# Shaping a minibinder for a nitrogen fixation protein

Let's begin with a phenylalanine, its flat, oily ring set in a helix right beside a charged arginine. It belongs to our target, a nitrogen fixation protein from Nitrobacteraceae, possibly just one domain of it. Every structure and binding effect we discuss is computed by a model, not measured.

Here is the target: MAANSKAGHKLCPSARCAPGSLLLGVVQSTGTVDFLAAPLAVTERFSELAHQGRMPEARFRFSAPCLRSACTKWQGGCGVAERASALALQHDLQADPGNIPDCAIRTRCQWHAEHGAEICVACRWVITERATTADG

And here is our 71-residue starting minibinder: MKKKIKDFKELFKEFKGRFKKPLKLSKKQEKKLKKKSKLILKRSPSTEEAIQDFLLVLNGYSPEEYDNLFN

Backbone model:
Amino acid sequence: MAANSKAGHKLCPSARCAPGSLLLGVVQSTGTVDFLAAPLAVTERFSELAHQGRMPEARFRFSAPCLRSACTKWQGGCGVAERASALALQHDLQADPGNIPDCAIRTRCQWHAEHGAEICVACRWVITERATTADG
Amino acid sequence: MKKKIKDFKELFKEFKGRFKKPLKLSKKQEKKLKKKSKLILKRSPSTEEAIQDFLLVLNGYSPEEYDNLFN
Repeated sequence: MAANSKAGHKLCPSARCAPGSLLLGVVQSTGTVDFLAAPLAVTERFSELAHQGRMPEARFRFSAPCLRSACTKWQGGCGVAERASALALQHDLQADPGNIPDCAIRTRCQWHAEHGAEICVACRWVITERATTADG
Repeated sequence: MKKKIKDFKELFKEFKGRFKKPLKLSKKQEKKLKKKSKLILKRSPSTEEAIQDFLLVLNGYSPEEYDNLFN
């Protein structure tokens, strides 16, 4: 059966703040992300206010469709996911229930599709601002 | 007839319930949330928008900046 395929079947867990994206979590003062149990749809109002204050990608984590090869961070797979996976190994992080946040998008997550649960222990350490502003 | 969230204690409980693990909030951050909670409850048409307003306060908006954006 032919599926009505949609662009962006997979989700990026480290996207920009924009209307229609999903707010996944909040960056804490420790530099790690605490994730919501259920994501919140980013409204036009939220996006406008967030961009007037501080760069929202430094304070929050968002999700939006993965652009795959159209993404500047794509290197045959998600380059950000590769760096996050390497961080997990460098710090000897282990995938277990206490270290993996609940994630509403896990079944559609590009990072999880590429690396499995092992990347999820590093996911909270990724700050999107660095990933989105390093393309220069 | 459902009761609406009426004060900081209820809103903060609901806000924290949106996270699986407790947020690590400084006393300064909690004070900011409490100071703003009456305005947020007055202006927000839904609990979801009130939660987003709490997130904006945590993103560094002062209570004064938040007021000015809506006045």

That ring is the target's Phe46. The model cannot confidently place the starting binder, which serves as the current lead until a mutant outranks it.

## Glu48Asp + Gly60Phe

Glu48Asp + Gly60Phe is predicted to stabilize the complex greatly. Both replacements sit in the binder's third helix, and we now have a credible arrangement: Asp48 rests against the target's Leu40, while the new ring grazes the target's Arg59. Replacing glycine may also steady the helix, though we cannot separate the two effects. This mutant becomes the current lead.

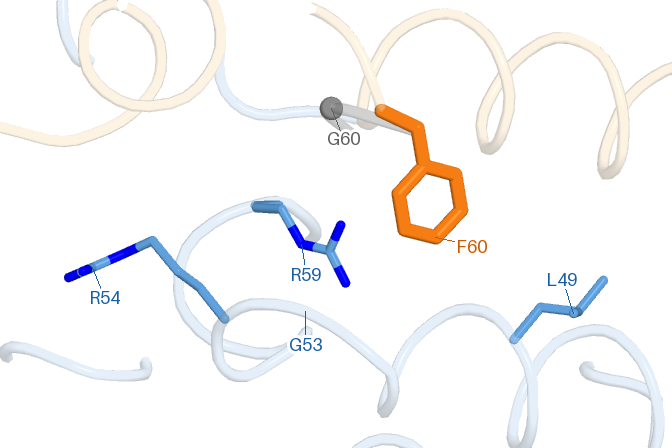
Gly60Phe near target Leu49, Gly53, Arg54 and Arg59, with the old side chain gray, the new one orange and target residues blue. Dashes in these pictures mark polar contacts in a single prediction; the text counts only contacts that most of the models share.

## Glu49Val + Phe70Tyr

With Glu49Val + Phe70Tyr, the predicted effect is about neutral. Binder position 49 gives up the target's Thr43 and only brushes its Arg45, while the tail, previously unengaged at position 70, lays a tyrosine against that arginine. Loss and gain may cancel, and we keep the current lead.

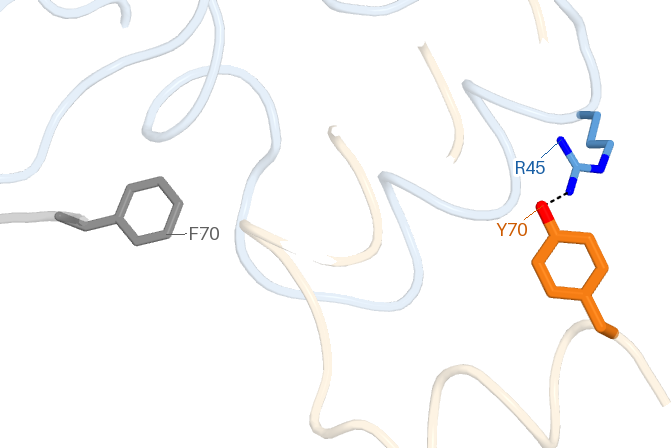
Phe70Tyr beside target Arg45, with the old binder superimposed on the new pose.

## Glu49Tyr + Gln52His + Asn59Lys + Phe70Ile

Glu49Tyr + Gln52His + Asn59Lys + Phe70Ile ranks far lower, and the model cannot dock it reliably. In the current lead, binder Gln52 touches the target's Phe46 and hydrogen-bonds to its Thr43 and Ala41 backbone. Histidine may not reproduce that geometry, but the other replacements could equally be responsible.

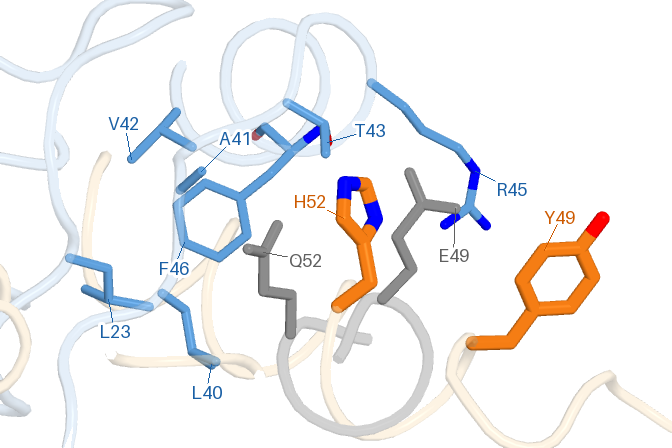
Gln52His and Glu49Tyr, overlaid on the earlier pose, near target Ala41, Thr43, Arg45 and Phe46.

## Asp48Asn + Leu55Glu

Asp48Asn + Leu55Glu is predicted to weaken binding. Binder Asp48 meets the target's Leu40, and binder Leu55 its Val26 and Phe60; neither new residue holds a contact, and the binder sits differently. A plausible reason is the cost of bringing a charged glutamate onto an oily surface.

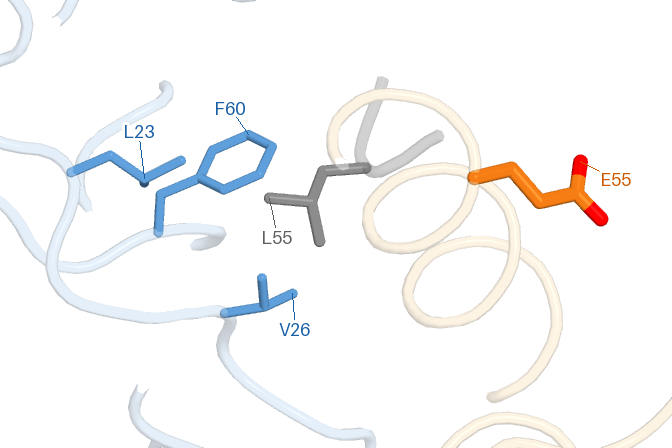
Leu55Glu with target Leu23, Val26 and Phe60.

## Leu56Arg + Tyr66Leu

Leu56Arg + Tyr66Leu is much less likely to bind, by the model, which finds no dependable placement. Binder Tyr66 has no lasting partner, whereas binder Leu56 nestles against the target's Phe46, Leu49 and Ala50. I suspect the arginine, since that patch offers nothing to balance its charge.

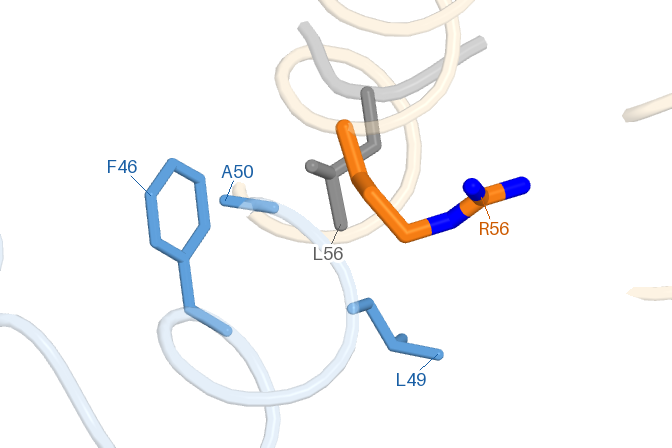
Leu56Arg with target Phe46, Leu49 and Ala50.

## Leu56Tyr + Phe70Pro

For Leu56Tyr + Phe70Pro, the predicted effect is negative. The tyrosine keeps the target's Leu49 and Ala50 and hydrogen-bonds to the Leu49 backbone, but loses Phe46. Binder position 70 stays unengaged. Perhaps the new bond cannot make up for leucine's closer fit.

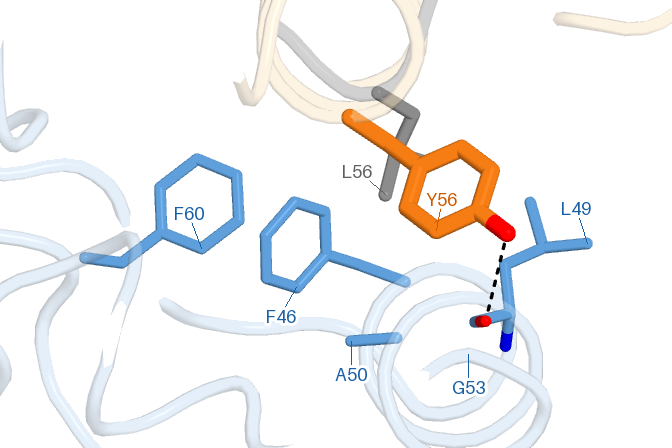
Leu56Tyr among target Phe46, Leu49, Ala50, Gly53 and Phe60.

## Asn59Ser + Pro63Phe

Asn59Ser + Pro63Phe is predicted to strengthen binding substantially. Where asparagine only skims the target's Val26 and Phe60, the smaller serine settles against its Arg59 and Phe60 and hydrogen-bonds to the arginine. Binder Phe63 has no stable contact here, although removing proline may help the third helix. Elsewhere, binder Phe19 shifts from target Val26 toward Phe35. We carry both replacements forward.

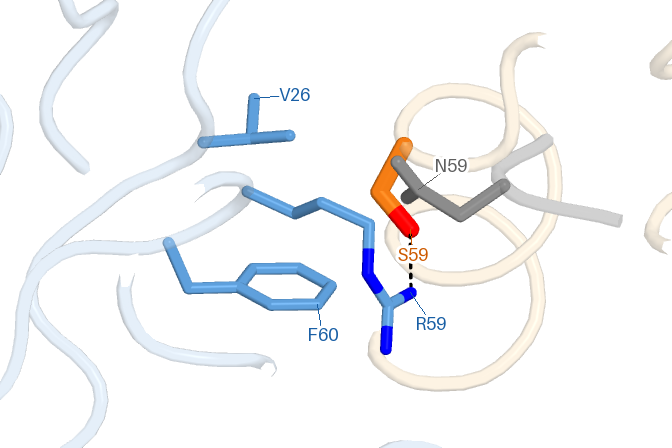
Asn59Ser with target Val26, Arg59 and Phe60.

## Ile5Leu + Lys32Phe + Val57Phe + Ser59Asn

Ile5Leu + Lys32Phe + Val57Phe + Ser59Asn ranks much lower. Binder positions 5, 32 and 57 make no lasting target contact before or after. The restored asparagine still touches the target's Arg59 and Phe60, but the hydrogen bond disappears. That suggests serine matters, without isolating it.

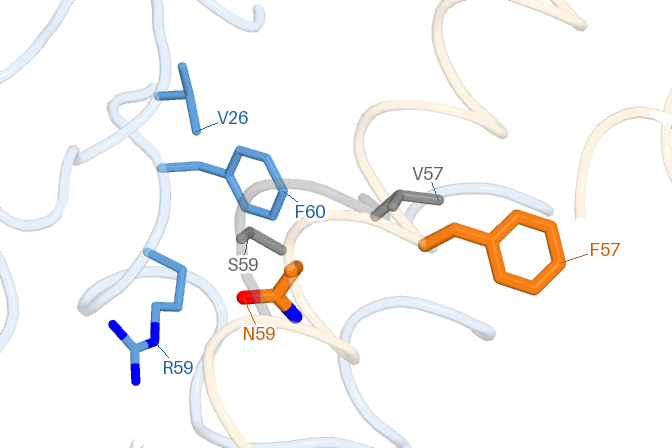
Ser59Asn and Val57Phe, with target Val26, Arg59 and Phe60.

## Arg18Trp + Arg43Phe + Gln52Ala + Leu55Met

Arg18Trp + Arg43Phe + Gln52Ala + Leu55Met is predicted to destabilize the complex severely, leaving its arrangement uncertain. In the current lead, binder Gln52 covers target Leu40 and Phe46, and binder Leu55 meets target Leu23, Val26, Leu36 and Phe60. Alanine may leave a hollow and methionine may fit poorly. Tryptophan could also disturb the backbone bond between binder Arg18 and target Ala37.

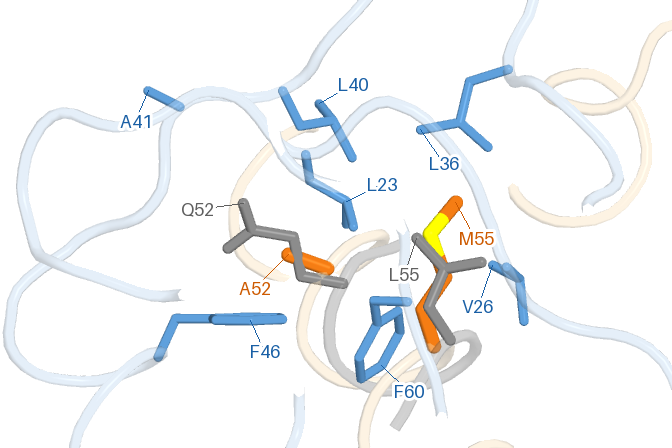
Leu55Met and Gln52Ala near target Leu23, Val26, Leu40, Phe46 and Phe60.

## Arg18Glu + Lys20Ile + Leu55Phe + Ser59Val

Arg18Glu + Lys20Ile + Leu55Phe + Ser59Val has a strongly negative predicted effect, again without a trustworthy placement. Isoleucine cannot keep binder Lys20's salt bridge to target Asp102, and valine lacks the hydroxyl that binder Ser59 offers target Arg59. Phenylalanine may also crowd the hydrophobic patch beneath binder position 55. We cannot assign the blame.

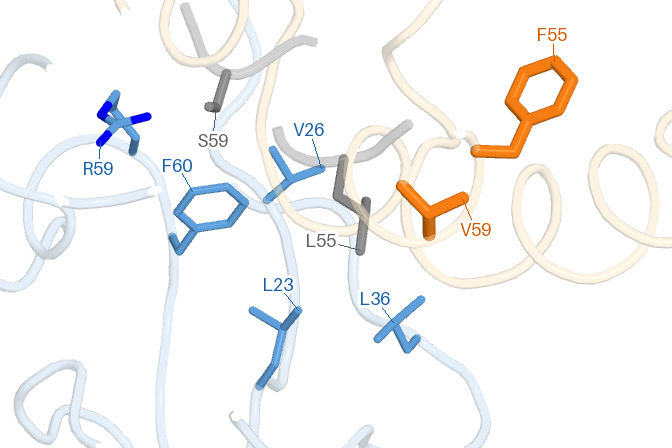
Leu55Phe and Ser59Val, overlaid on the earlier pose, near target Val26, Leu36, Arg59 and Phe60.

## Phe19Met + Glu65Arg

Phe19Met + Glu65Arg is less likely to bind, by the model. The binder's loop residue Phe19 spreads over target Asp34, Phe35 and Leu36; methionine keeps only Asp34, perhaps for want of a broad ring. Binder Glu65 lightly touches target Gly53 and Arg54, and the incoming arginine, possibly repelled, loses both.

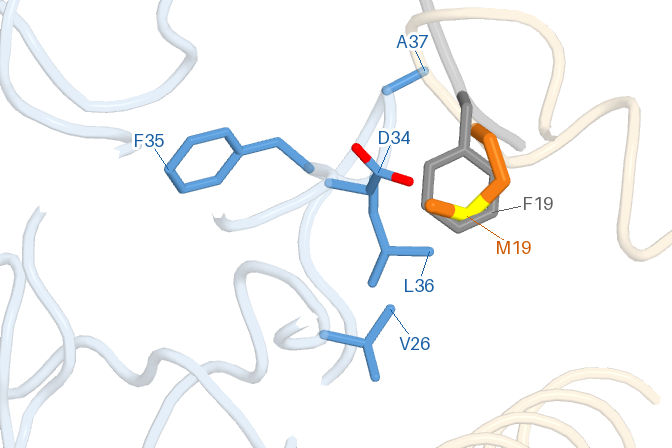
Phe19Met with target Val26, Asp34, Phe35, Leu36 and Ala37.

## Lys20Ile + Gln52Leu + Leu55Ala + Ser62Ile

Lys20Ile + Gln52Leu + Leu55Ala + Ser62Ile is predicted to stabilize the complex. Binder Ile20 gives up the salt bridge to target Asp102, but adds contact with Phe35 and Leu36 and a backbone hydrogen bond to Phe35. So this replacement, seen earlier in a losing mutant, can be accommodated.

Binder Leu52 drops glutamine's bond to the target's Ala41 backbone and lies against Leu23, Leu40 and Phe46, an oily surface that should suit it. Binder Ala55 only grazes leucine's old patch, perhaps making room, and Ile62 reaches target Gln28 and Ser29, which serine does not. The credit is shared, and this is now the current lead.

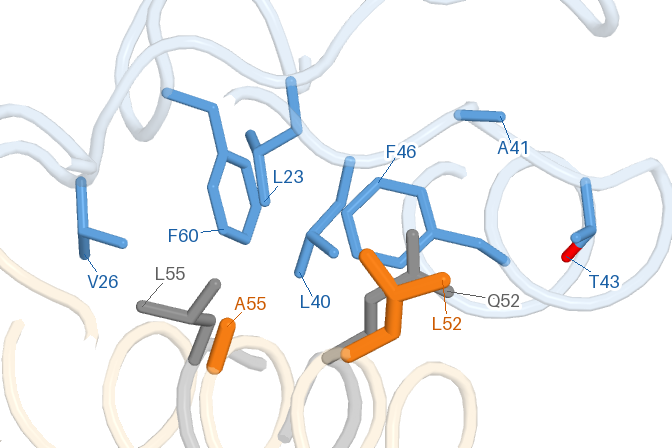
Gln52Leu and Leu55Ala near target Leu23, Val26, Leu40, Phe46 and Phe60.

## Pro22Ile + Val57Phe

Pro22Ile + Val57Phe ranks lower. Neither binder position engages the target before or after, so direct contacts do not explain it. Elsewhere, binder Glu49 loses its salt bridge to target Arg45 while binder Asp67 gains one to Arg54, hinting at a shift in shape.

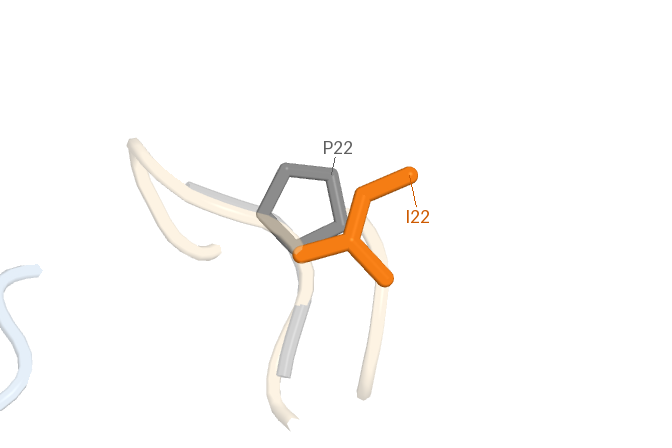
Pro22Ile, with no target residue near enough to show.

## Arg18Ile + Phe19Met + Leu23Trp + Leu56Tyr

Arg18Ile + Phe19Met + Leu23Trp + Leu56Tyr is predicted to weaken binding sharply. Binder Ile18 gains target Leu36 and Leu40, and Trp23 gains Val26 and Gln28. But binder Met19 loses target Val26, Tyr56 loses target Phe60, and the binder's own Phe60 lifts off target Gln52, Gly53 and Arg59. The added bulk may disturb the established fit.

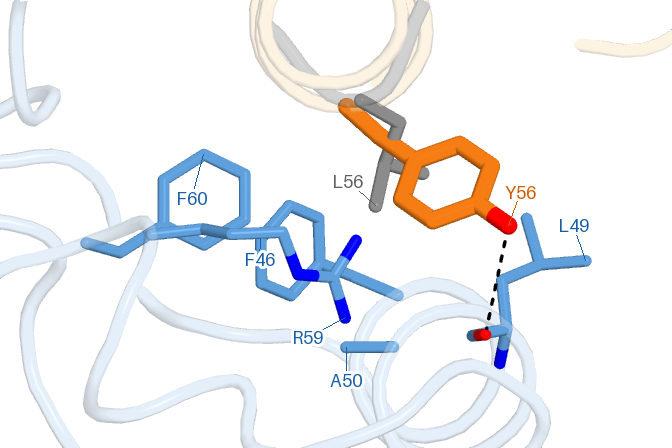
Leu56Tyr with target Phe46, Leu49, Ala50, Arg59 and Phe60.

## Asp48Pro + Leu52Phe + Phe60Tyr + Glu65Val

Asp48Pro + Leu52Phe + Phe60Tyr + Glu65Val is far less likely to bind, by the model, and its position is unresolved. Valine cannot form binder Glu65's salt bridge to target Arg54. Proline may distort the third helix, while larger side chains at binder positions 52 and 60 could crowd target Phe46 and Gly53, respectively.

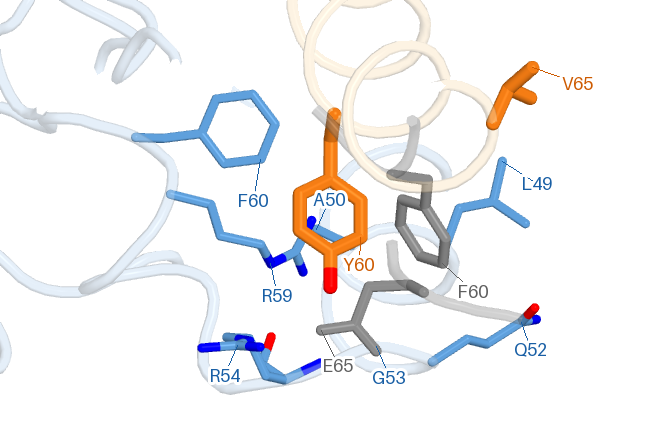
Phe60Tyr and Glu65Val, overlaid on the earlier pose, near target Gln52, Gly53, Arg54 and Arg59.

## Arg43His + Val57Phe

The predicted effect of Arg43His + Val57Phe is large and negative. Neither binder position has a steady partner, old or new, so the cause is unclear, though binder Glu49 loses target Thr43 and Arg45. Notice that each mutant carrying Val57Phe has fallen behind, always alongside other replacements.

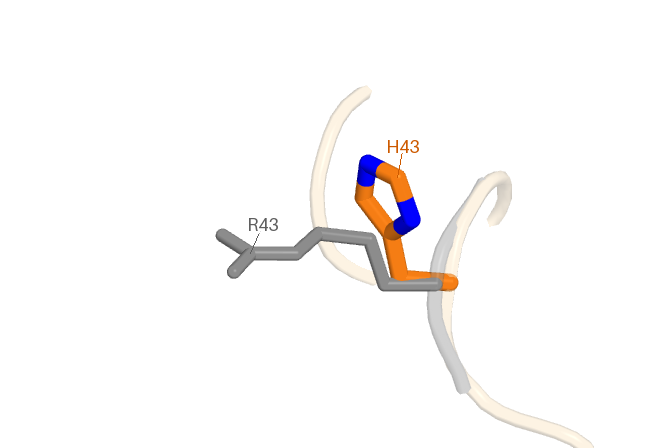
Arg43His, with no target residue within drawing distance.

## Leu23Asn + Phe60Leu

Leu23Asn + Phe60Leu is predicted to destabilize the complex greatly, and the binder changes orientation. Its position 23 leaves target Asp34 for Asn99, Pro101 and Val121. Its position 60 leaves target Gln52, Gly53 and Arg59 for Leu40, Thr43 and Phe46. Either original side chain may help fix the earlier arrangement.

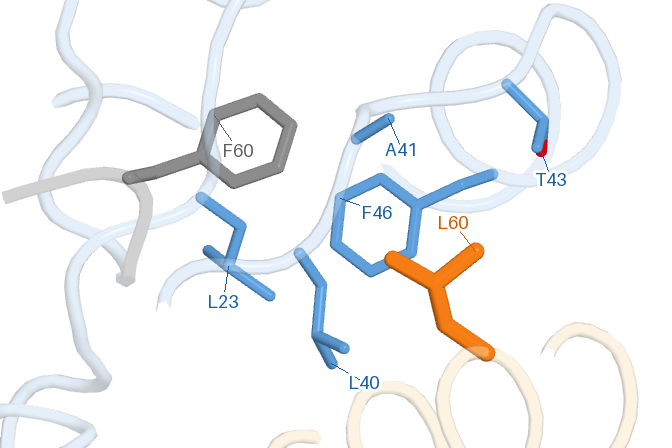
Phe60Leu near target Leu23, Leu40, Thr43 and Phe46, with the old binder superimposed on the new pose.

## What this target asks of a binder

The best design overall is the Lys20Ile + Gln52Leu + Leu55Ala + Ser62Ile mutant, which also inherits Glu48Asp + Gly60Phe and Asn59Ser + Pro63Phe. It ranks far higher than the start, with a confidently predicted interface.

Its sequence is: MKKKIKDFKELFKEFKGRFIKPLKLSKKQEKKLKKKSKLILKRSPSTDEAILDFALVLSFYIFEEYDNLFN

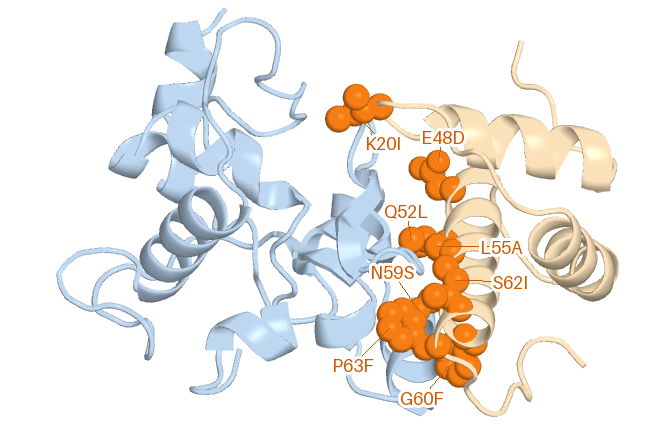
The final complex, with the target pale blue, the binder pale orange and side chains that differ from the start as orange spheres.

The predictions favor a third helix with leucines at binder positions 52 and 56, covering the oily surface around target Phe46. Beside them, they favor small residues: alanine at 55, and serine at 59 to hydrogen-bond with target Arg59. Binder Phe60 lies over target Gly53, Ile62 reaches target Gln28 and Ser29, and Phe63 now meets target Val27, Arg54 and Arg59.

A second anchor comes from binder residues 18 to 20. Their backbone bonds to target Phe35 and Ala37, while Phe19 and Ile20 supply hydrophobic cover. Around the edges, the model favors acidic residues, with binder Glu49 and Asp53 pairing with target Arg45, and binder Glu65 with target Arg54.

The predictions argue against charge at binder positions 55 and 56, new aromatic bulk at 52 and 55 through 57, and giving up the phenylalanines at 19 and 60. Because the replacements always come in groups, each of these preferences remains an inference.